# Substitutions in a minibinder against prefoldin alpha

The target is the alpha subunit of prefoldin from Mucoromycota.

Target sequence: MAQQVNITDLDLPSLQQVKSQLEEELNHLTQSYSKLKAVQGRFTDCAESVNSLKQEKSEGKLSNVSKVIVDIGTGYFVEKSVNDATSFYKDKVEFVKNNLVTLEKTITDKQSTLRAIVNVMQDKLQEQQQKK

Starting binder: MRELRRILRRLLTSAADLARVARELLEGLDQQVPEVVDDDDDDDAYRRLRRHVRRVKRDLRDIIDDFEEFERSIERELAELER

Computed backbone of the complex, before any changes:
Amino acid sequence: MAQQVNITDLDLPSLQQVKSQLEEELNHLTQSYSKLKAVQGRFTDCAESVNSLKQEKSEGKLSNVSKVIVDIGTGYFVEKSVNDATSFYKDKVEFVKNNLVTLEKTITDKQSTLRAIVNVMQDKLQEQQQKK
Amino acid sequence: MRELRRILRRLLTSAADLARVARELLEGLDQQVPEVVDDDDDDDAYRRLRRHVRRVKRDLRDIIDDFEEFERSIERELAELER
């Protein structure tokens, strides 16, 4: 795999520009990780809320909810609509989980790149001072 | 300056991927929750579900907005390098 980017060829102002943008991107990625983690939890809560509707129906407590779903004329039958919603939210939990794994790898790789940039900048500063 | 442009373009690609994921989730939510036309349907489970969906949509919009702003910042820097 070709790393098509060679940071050692960049001058100090260019390295600082990349460092600043990479730090900004990492800040956004880290905030997005926290928000997606919360989203995963809320999708789990959504699935539980739908499951509560399913349980209330089997206990005879859902006549109002069943009537609203059936009465809106969408062709939904109560059991199929609740089952479809449960499957939807569980699929979204898994989808977010997979994207969180990918996001963690992206954050880790960019943190490693940031460290490499800082090391190259330190080497170039030291080289610059030694020529004086 | 060729390498700087390449690095900045790679940052745009990463940001676009995450914004795309957030948009996909947001679109799916807009299509899934049934419209409730009966205002007397105050079941705790429905109310909790709608509250959770609203909070998810807010977080997804925040993600999209943050990365759109970051993308614009990088596009400005790329345009300056091409001058």

Every structure and change in binding described here is computed, not measured.

## L11Y

After L11Y, the predicted affinity for the target is much lower than that of the starting design, the first running best. The binder's Leu11, in helix 1, packs against target Gln21 and Glu25. With tyrosine there, no reliable binding pose emerges, so the contacts cannot explain the loss.

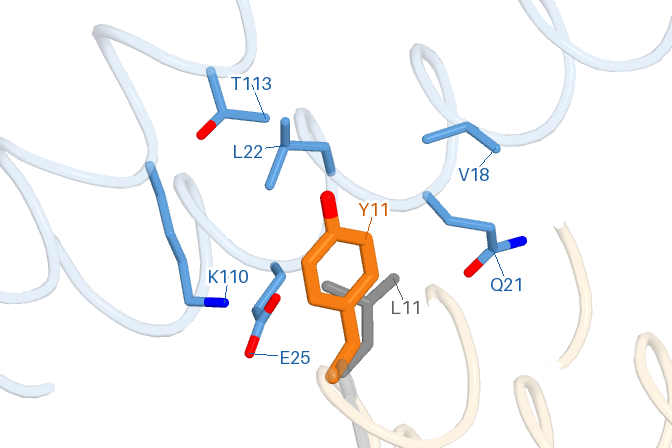
L11Y overlaid on the earlier pose, with the old side chain gray, the new one orange and target residues, including Gln21 and Glu25, blue. The close-ups each come from a single predicted structure, whose polar contacts are dashed; the text follows the consensus of the predictions, so the two can differ.

## D43S/I63L/E77H

The modelled grip of the D43S/I63L/E77H variant loosens sharply. In the running best, loop residue Asp43 lies near the like-charged target Glu56. In helix 2, Ile63 rests on target Ser32, Lys35 and Leu36, and Glu77 hydrogen-bonds to target Gln17 and Gln21. Disturbing these helix contacts may outweigh any relief of repulsion, but the variant has no dependable pose to check.

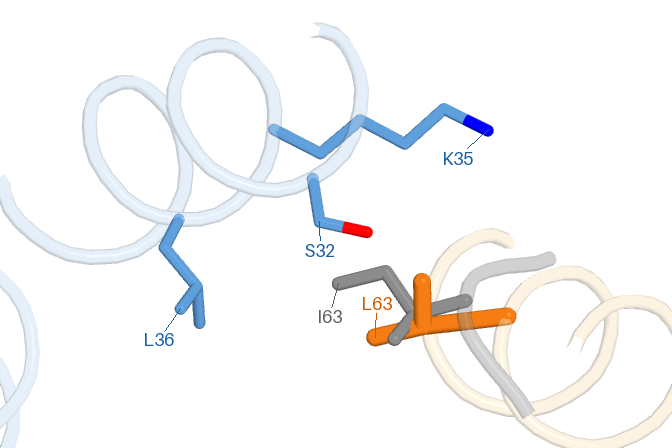
I63L overlaid on the earlier pose, beside target Ser32, Lys35 and Leu36.

## G28D

For G28D, predicted binding is far lower. The binder's Gly28, in helix 1, only grazes target Phe88. Aspartate adds bulk and charge, but the variant's placement is uncertain and the cause remains open.

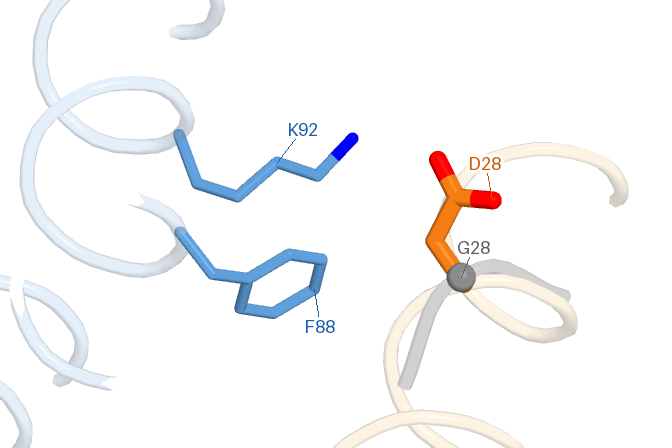
G28D overlaid on the earlier pose, near target Phe88 and Lys92.

## L11Y/L49F/V53L

L11Y/L49F/V53L is a large predicted loss for binding. Besides changing position 11, it enlarges two helix 2 residues: Leu49, which contacts target Cys46, Val50 and Tyr89, and Val53, which also meets Tyr89. No convincing pose results. L11Y alone already does this to the starting design, so little is learned about the other two.

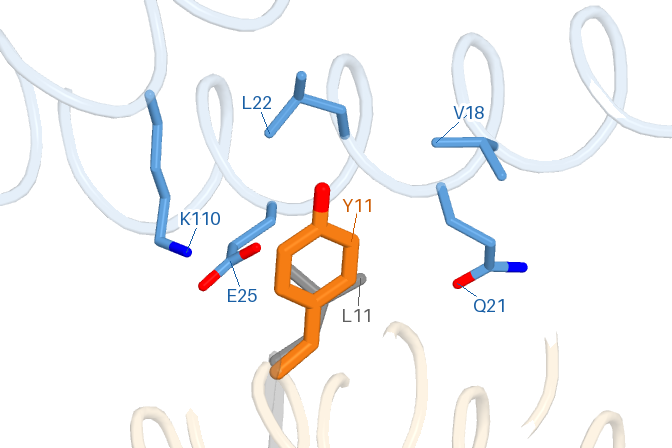
L11Y near target Val18, Gln21, Leu22 and Glu25.

## D41S/D62E/I63L

After D41S/D62E/I63L, the expected affinity is much lower, again without a trustworthy pose. The binder's Asp41, in the loop, has no lasting target contact, while Asp62 and Ile63 both lean on target Lys35. I63L now appears in two heavy losses, which makes it a suspect without isolating it.

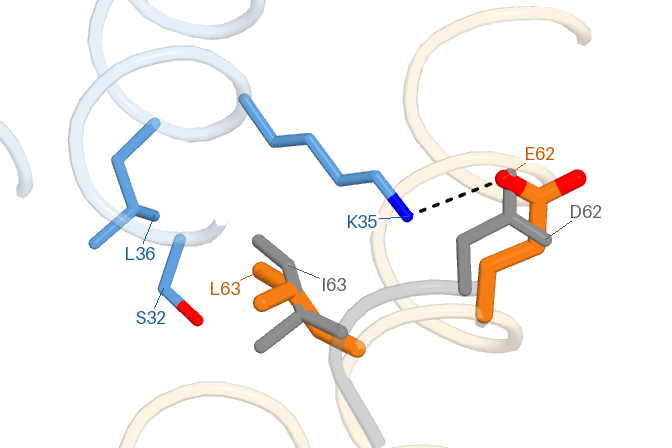
D62E and I63L beside target Ser32, Lys35 and Leu36.

## E35I/H52N/S73K

The predicted grip of the E35I/H52N/S73K variant tightens. In the binder's loop, Glu35 has no stable partner, whereas Ile35 reaches target Val82. In helix 2, His52 lies against target Asp45 and Cys46, and Asn52 meets target Arg42 instead. Ser73 only brushes target Gln21, but the longer, positive Lys73 forms a salt bridge with target Glu24. Meanwhile, the bridge to target Lys35 passes from the binder's Asp66 to Asp62.

The added hydrophobic contact and charge pair are both plausible contributors, though no substitution can be credited alone. All three are carried forward as the running best.

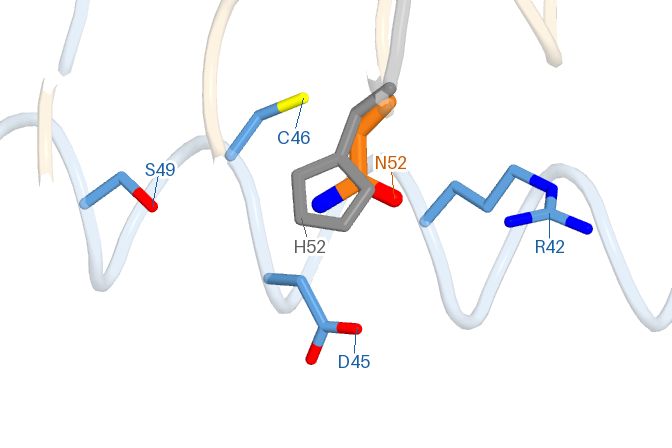
H52N among target Arg42, Asp45, Cys46 and Ser49.

## R6Q/E24I/K73A

For R6Q/E24I/K73A, computed binding is far lower, and the binder shifts on the target. In helix 1, Arg6 loses its faint contact with target Gln3, and Ile24 does not keep Glu24's packing on target Phe95. Ala73 cannot bridge to target Glu24 and ends up against target Lys35. Losing that charge pair may help unseat the binder, though the other substitutions could also be responsible.

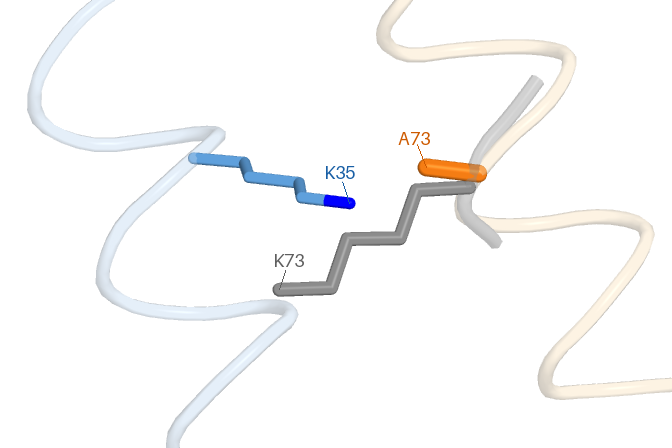
K73A near target Lys35, with the old binder overlaid on the new pose.

## A45V/L60V/E77D

A45V/L60V/E77D, all in helix 2, is a predicted loss for binding. Val45 keeps alanine's contacts with target Ser49 and Leu53. Leu60 skims target Leu36 and Val39, and Val60 only the latter. Asp77 retains glutamate's hydrogen bond to target Gln21 but loses the one to Gln17. Shortening side chains at 60 and 77 may leave them too little reach.

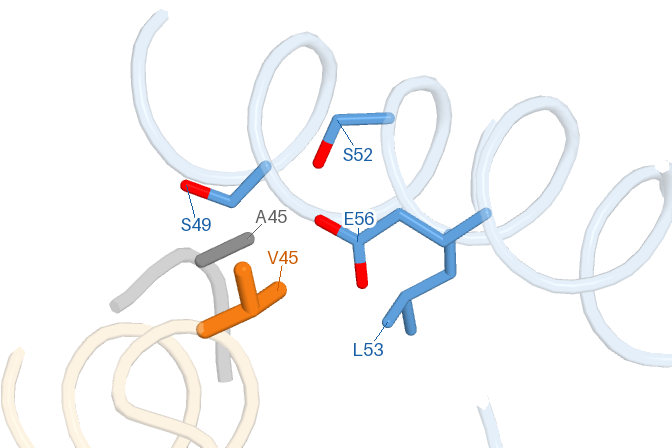
A45V beside target Ser49 and Leu53.

## L18W

After L18W, the predicted affinity is higher. In the running best, helix 1 residue Leu18 makes only glancing contact with target Leu29, Ser32, Leu36 and Leu103. Tryptophan packs against target Leu29, Asn99, Thr102 and Leu103, suggesting that its broad ring fills space leucine leaves open between target helices.

The binder's Ser14 also switches its hydrogen bond from target Lys110 to Glu25, while Leu8 and Leu11 give up some packing. This substitution is made alone, so the gain is its own, and it joins the running best.

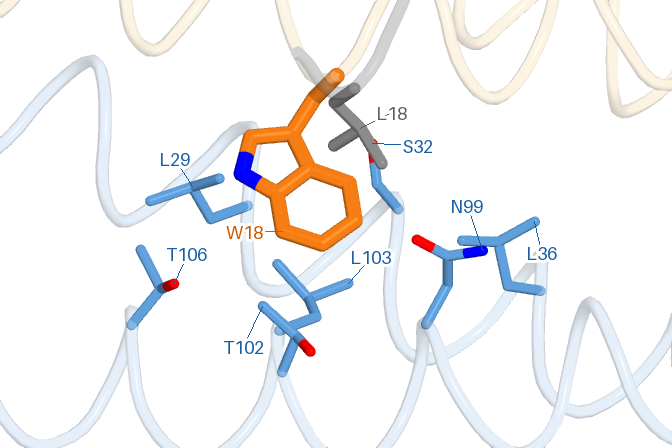
L18W among target Leu29, Asn99, Thr102 and Leu103.

## E3A/G28D/Q32K

The modelled grip of the E3A/G28D/Q32K variant neither tightens nor loosens appreciably. Ala3, in helix 1, removes a negative charge near target Asp9. Asp28 forms a salt bridge with target Lys92, while loop residue Lys32 gives up glutamine's contact with target Phe88. G28D, so costly in the starting design, is tolerated in this company, so its effect appears to depend on context. The running best is unchanged.

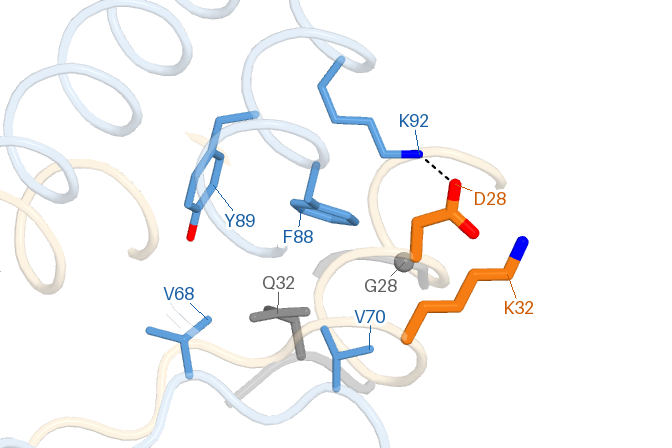
G28D and Q32K near target Phe88, Tyr89 and Lys92.

## E3A

For E3A alone, predicted binding is essentially steady, and the substitution is not kept. Alanine removes the like-charge pairing with target Asp9 and just reaches target Leu10, while the binder's Leu4 loses contact with target Gln17. The repulsion may be too weak to matter, or its relief may be offset by the lost packing.

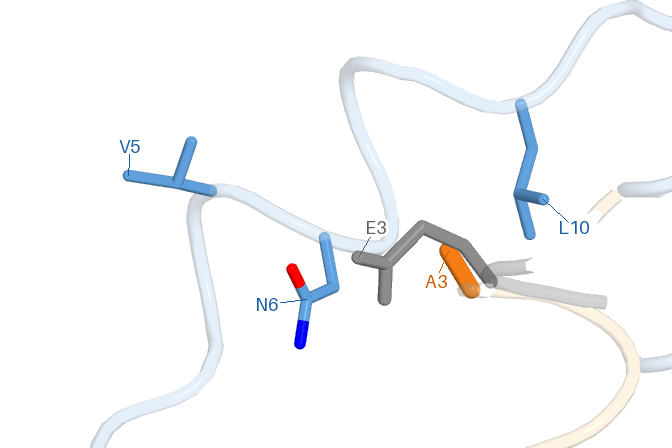
E3A near target Val5, Asn6 and Leu10.

## V56N

V56N is roughly binding-neutral in the prediction and is not carried forward. Val56, in helix 2, packs on target Val39, Arg42 and Phe43. Asparagine loses Phe43 but hydrogen-bonds to Arg42 and the backbone of Val39. The binder's Asp59 gains a salt bridge to Arg42, while Asn52 loses its hydrogen bond there. This looks like an even trade of contacts.

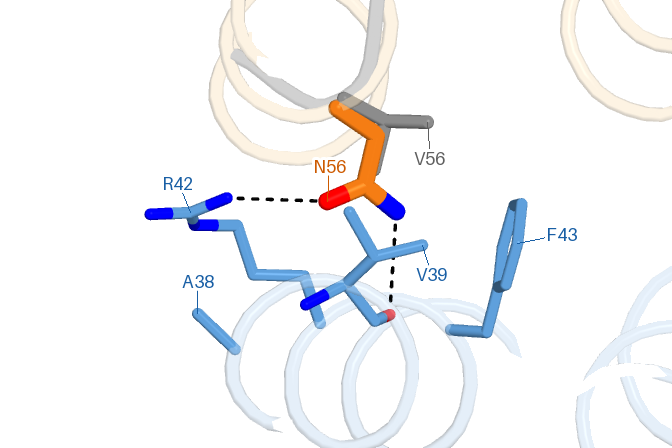
V56N beside target Val39, Arg42 and Phe43.

## L11Y/A45V/F67L

After L11Y/A45V/F67L, the expected affinity is about the same, and the running best stands. Where Leu11 contacts target Gln21, Tyr11 also packs on target Val18 and Leu22 and hydrogen-bonds to the Val18 backbone. Val45 keeps alanine's partners. In helix 2, Leu67 hardly reaches target His28, Leu29 and Ser32, on which Phe67 rests.

Gains at 11 may balance losses at 67. Tyrosine can evidently fit in this setting, so its earlier losses are unlikely to reflect size alone.

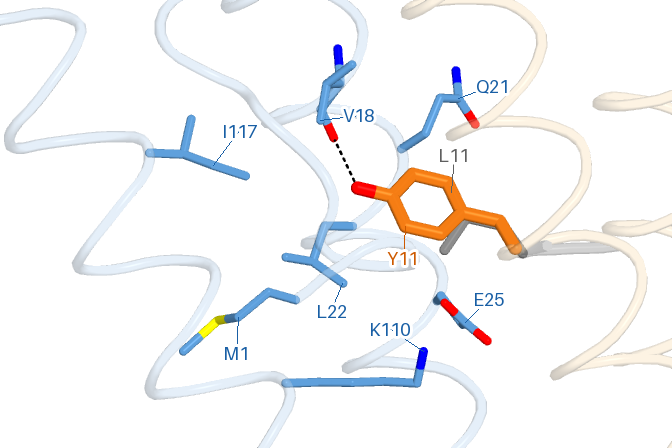
L11Y against target Val18, Gln21 and Leu22.

## L4N

The predicted grip of the L4N variant loosens greatly. Leu4, near the start of helix 1, packs on target Ser14 and Gln17. Asparagine keeps Ser14 and hydrogen-bonds to it but loses Gln17, and the binder's distant Gln32 leaves target Phe88.

The new bond may not repay the lost nonpolar surface, and asparagine also favors helices less than leucine does. The Gln17 contact alone is an unlikely explanation, since E3A loses it at no evident cost.

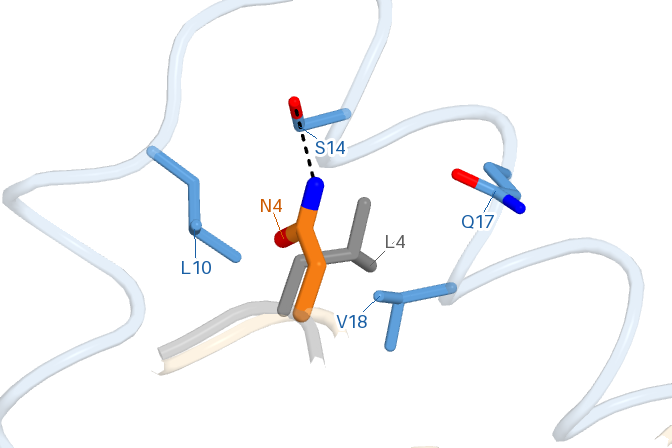
L4N near target Ser14 and Gln17.

## W18Y

For W18Y, computed binding is lower. Tyrosine keeps target Leu29 and Leu103 and hydrogen-bonds to target Thr106 and the Thr102 backbone, but loses tryptophan's packing on Asn99 and Thr102. Together with the leucine result, this suggests that the site rewards broad ring surface more than added hydrogen bonds.

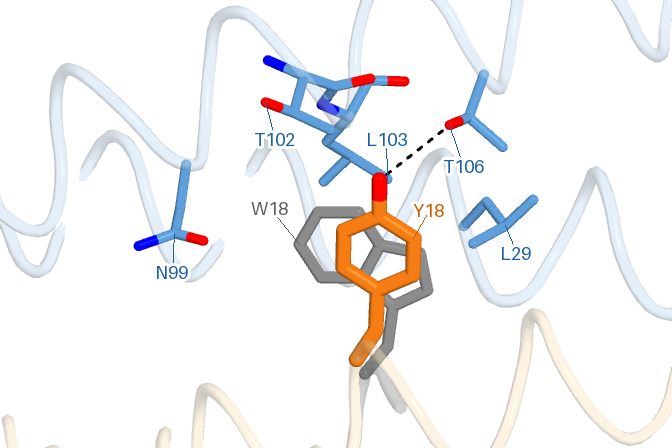
W18Y among target Leu29, Thr102, Leu103 and Thr106.

## L11M/L49E/R55L

L11M/L49E/R55L is a major predicted loss for binding, with no credible pose. Methionine replaces the leucine on target Gln21, and R55L removes a helix 2 charge close to target Arg42. L49E puts a charge where leucine meets target Cys46, Val50 and Tyr89. Burying glutamate in that largely nonpolar patch is a plausible cause, though it is not tested alone.

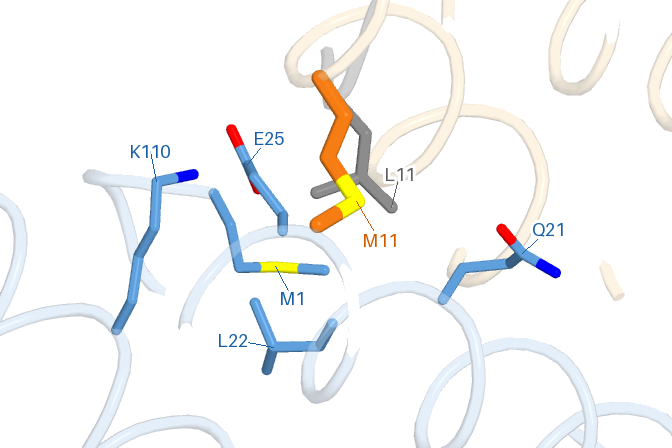
L11M overlaid on the earlier pose, near target Gln21, Leu22 and Glu25.

## I7L/E24P/Q32R

After I7L/E24P/Q32R, the predicted affinity is much lower and the pose moves. Leu7, in helix 1, preserves isoleucine's contacts with target Val5 and Val18. Pro24 loses target Phe95, and Arg32 exchanges packing on target Phe88 for a position near the like-charged target Lys92. Proline may distort helix 1, although the earlier variant with Ile24 also shifts, so losing Glu24 could itself matter.

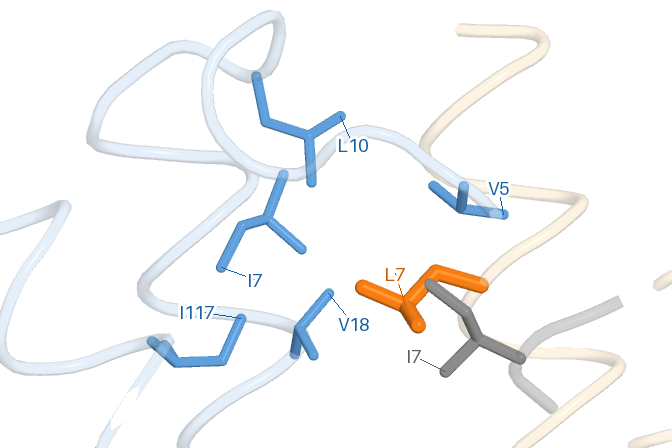
I7L near target Val5 and Val18, with the old binder overlaid on the new pose.

## Q32K

The modelled grip of the Q32K variant is little changed, and it is not retained. Lysine leaves target Phe88 and settles against target Val70, suggesting that this loop position can swap partners cheaply.

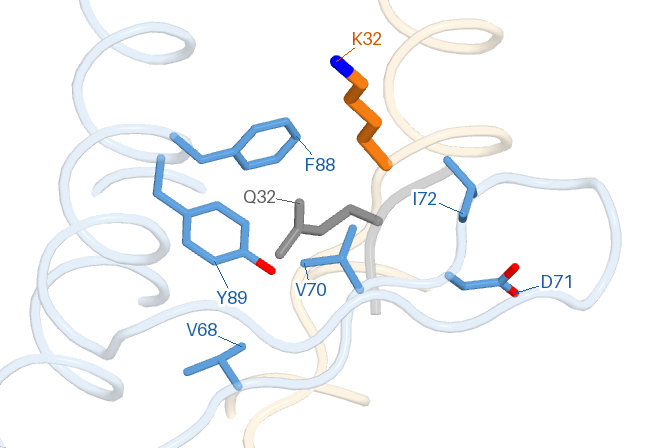
Q32K near target Val70 and Phe88.

## R10E/Q32R/L49I

For R10E/Q32R/L49I, predicted binding is about steady, leaving the running best in place. In helix 1, Glu10 keeps only a trace of arginine's contact with target Gln3, and Arg32 has no regular partner. Ile49 preserves leucine's contacts with target Cys46, Val50 and Tyr89 and adds Ser49, as suits a similar hydrophobic side chain. Tolerance of Q32R here makes it a weaker suspect in the I7L/E24P/Q32R loss.

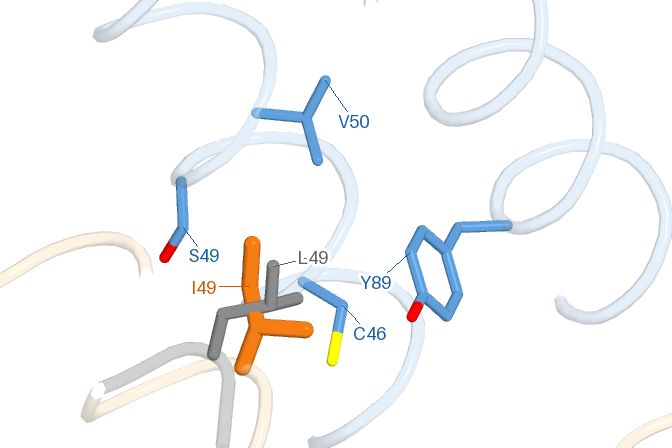
L49I among target Cys46, Ser49, Val50 and Tyr89.

## The resulting design

The overall best carries L18W/E35I/H52N/S73K. It has a confidently modelled interface and is predicted to bind far better than the starting design.

Final binder: MRELRRILRRLLTSAADWARVARELLEGLDQQVPIVVDDDDDDDAYRRLRRNVRRVKRDLRDIIDDFEEFERKIERELAELER

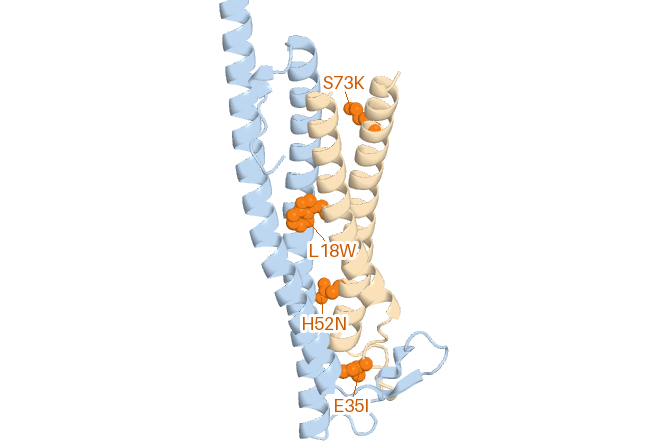
The final complex, with the target pale blue, the binder pale orange and side chains that differ from the start as orange spheres.

## What this target wants from a binder

The predictions favor nonpolar packing along both binder helices. The clearest preferences are tryptophan at 18, against target Leu29, Asn99, Thr102 and Leu103, and leucine over asparagine at 4. The binder's Val21, Leu25 and Leu29, never varied, cover target Phe43, Phe88 and Phe95. Position 49 appears to suit leucine or isoleucine, while Ile63, Phe67 and Phe70 line the target helix from Gln21 to Leu36.

Among polar contacts, the favored design pairs Lys73 with target Glu24, Asp62 and Asp66 with target Lys35, and Glu77 with target Gln17 and Gln21. Ile35 and Asn52, which ends up hydrogen-bonded to target Arg42, are favored as a set with Lys73.

Binder positions 3, 32 and 56 tolerate some change, while Tyr11 and Asp28 depend on context. The predictions discourage giving up packing for hydrogen bonds at 4 or 18. On the weaker evidence of combined substitutions, they also argue against a charge at 49, leucine at 63, and replacing the binder's Glu24, Lys73 or Glu77.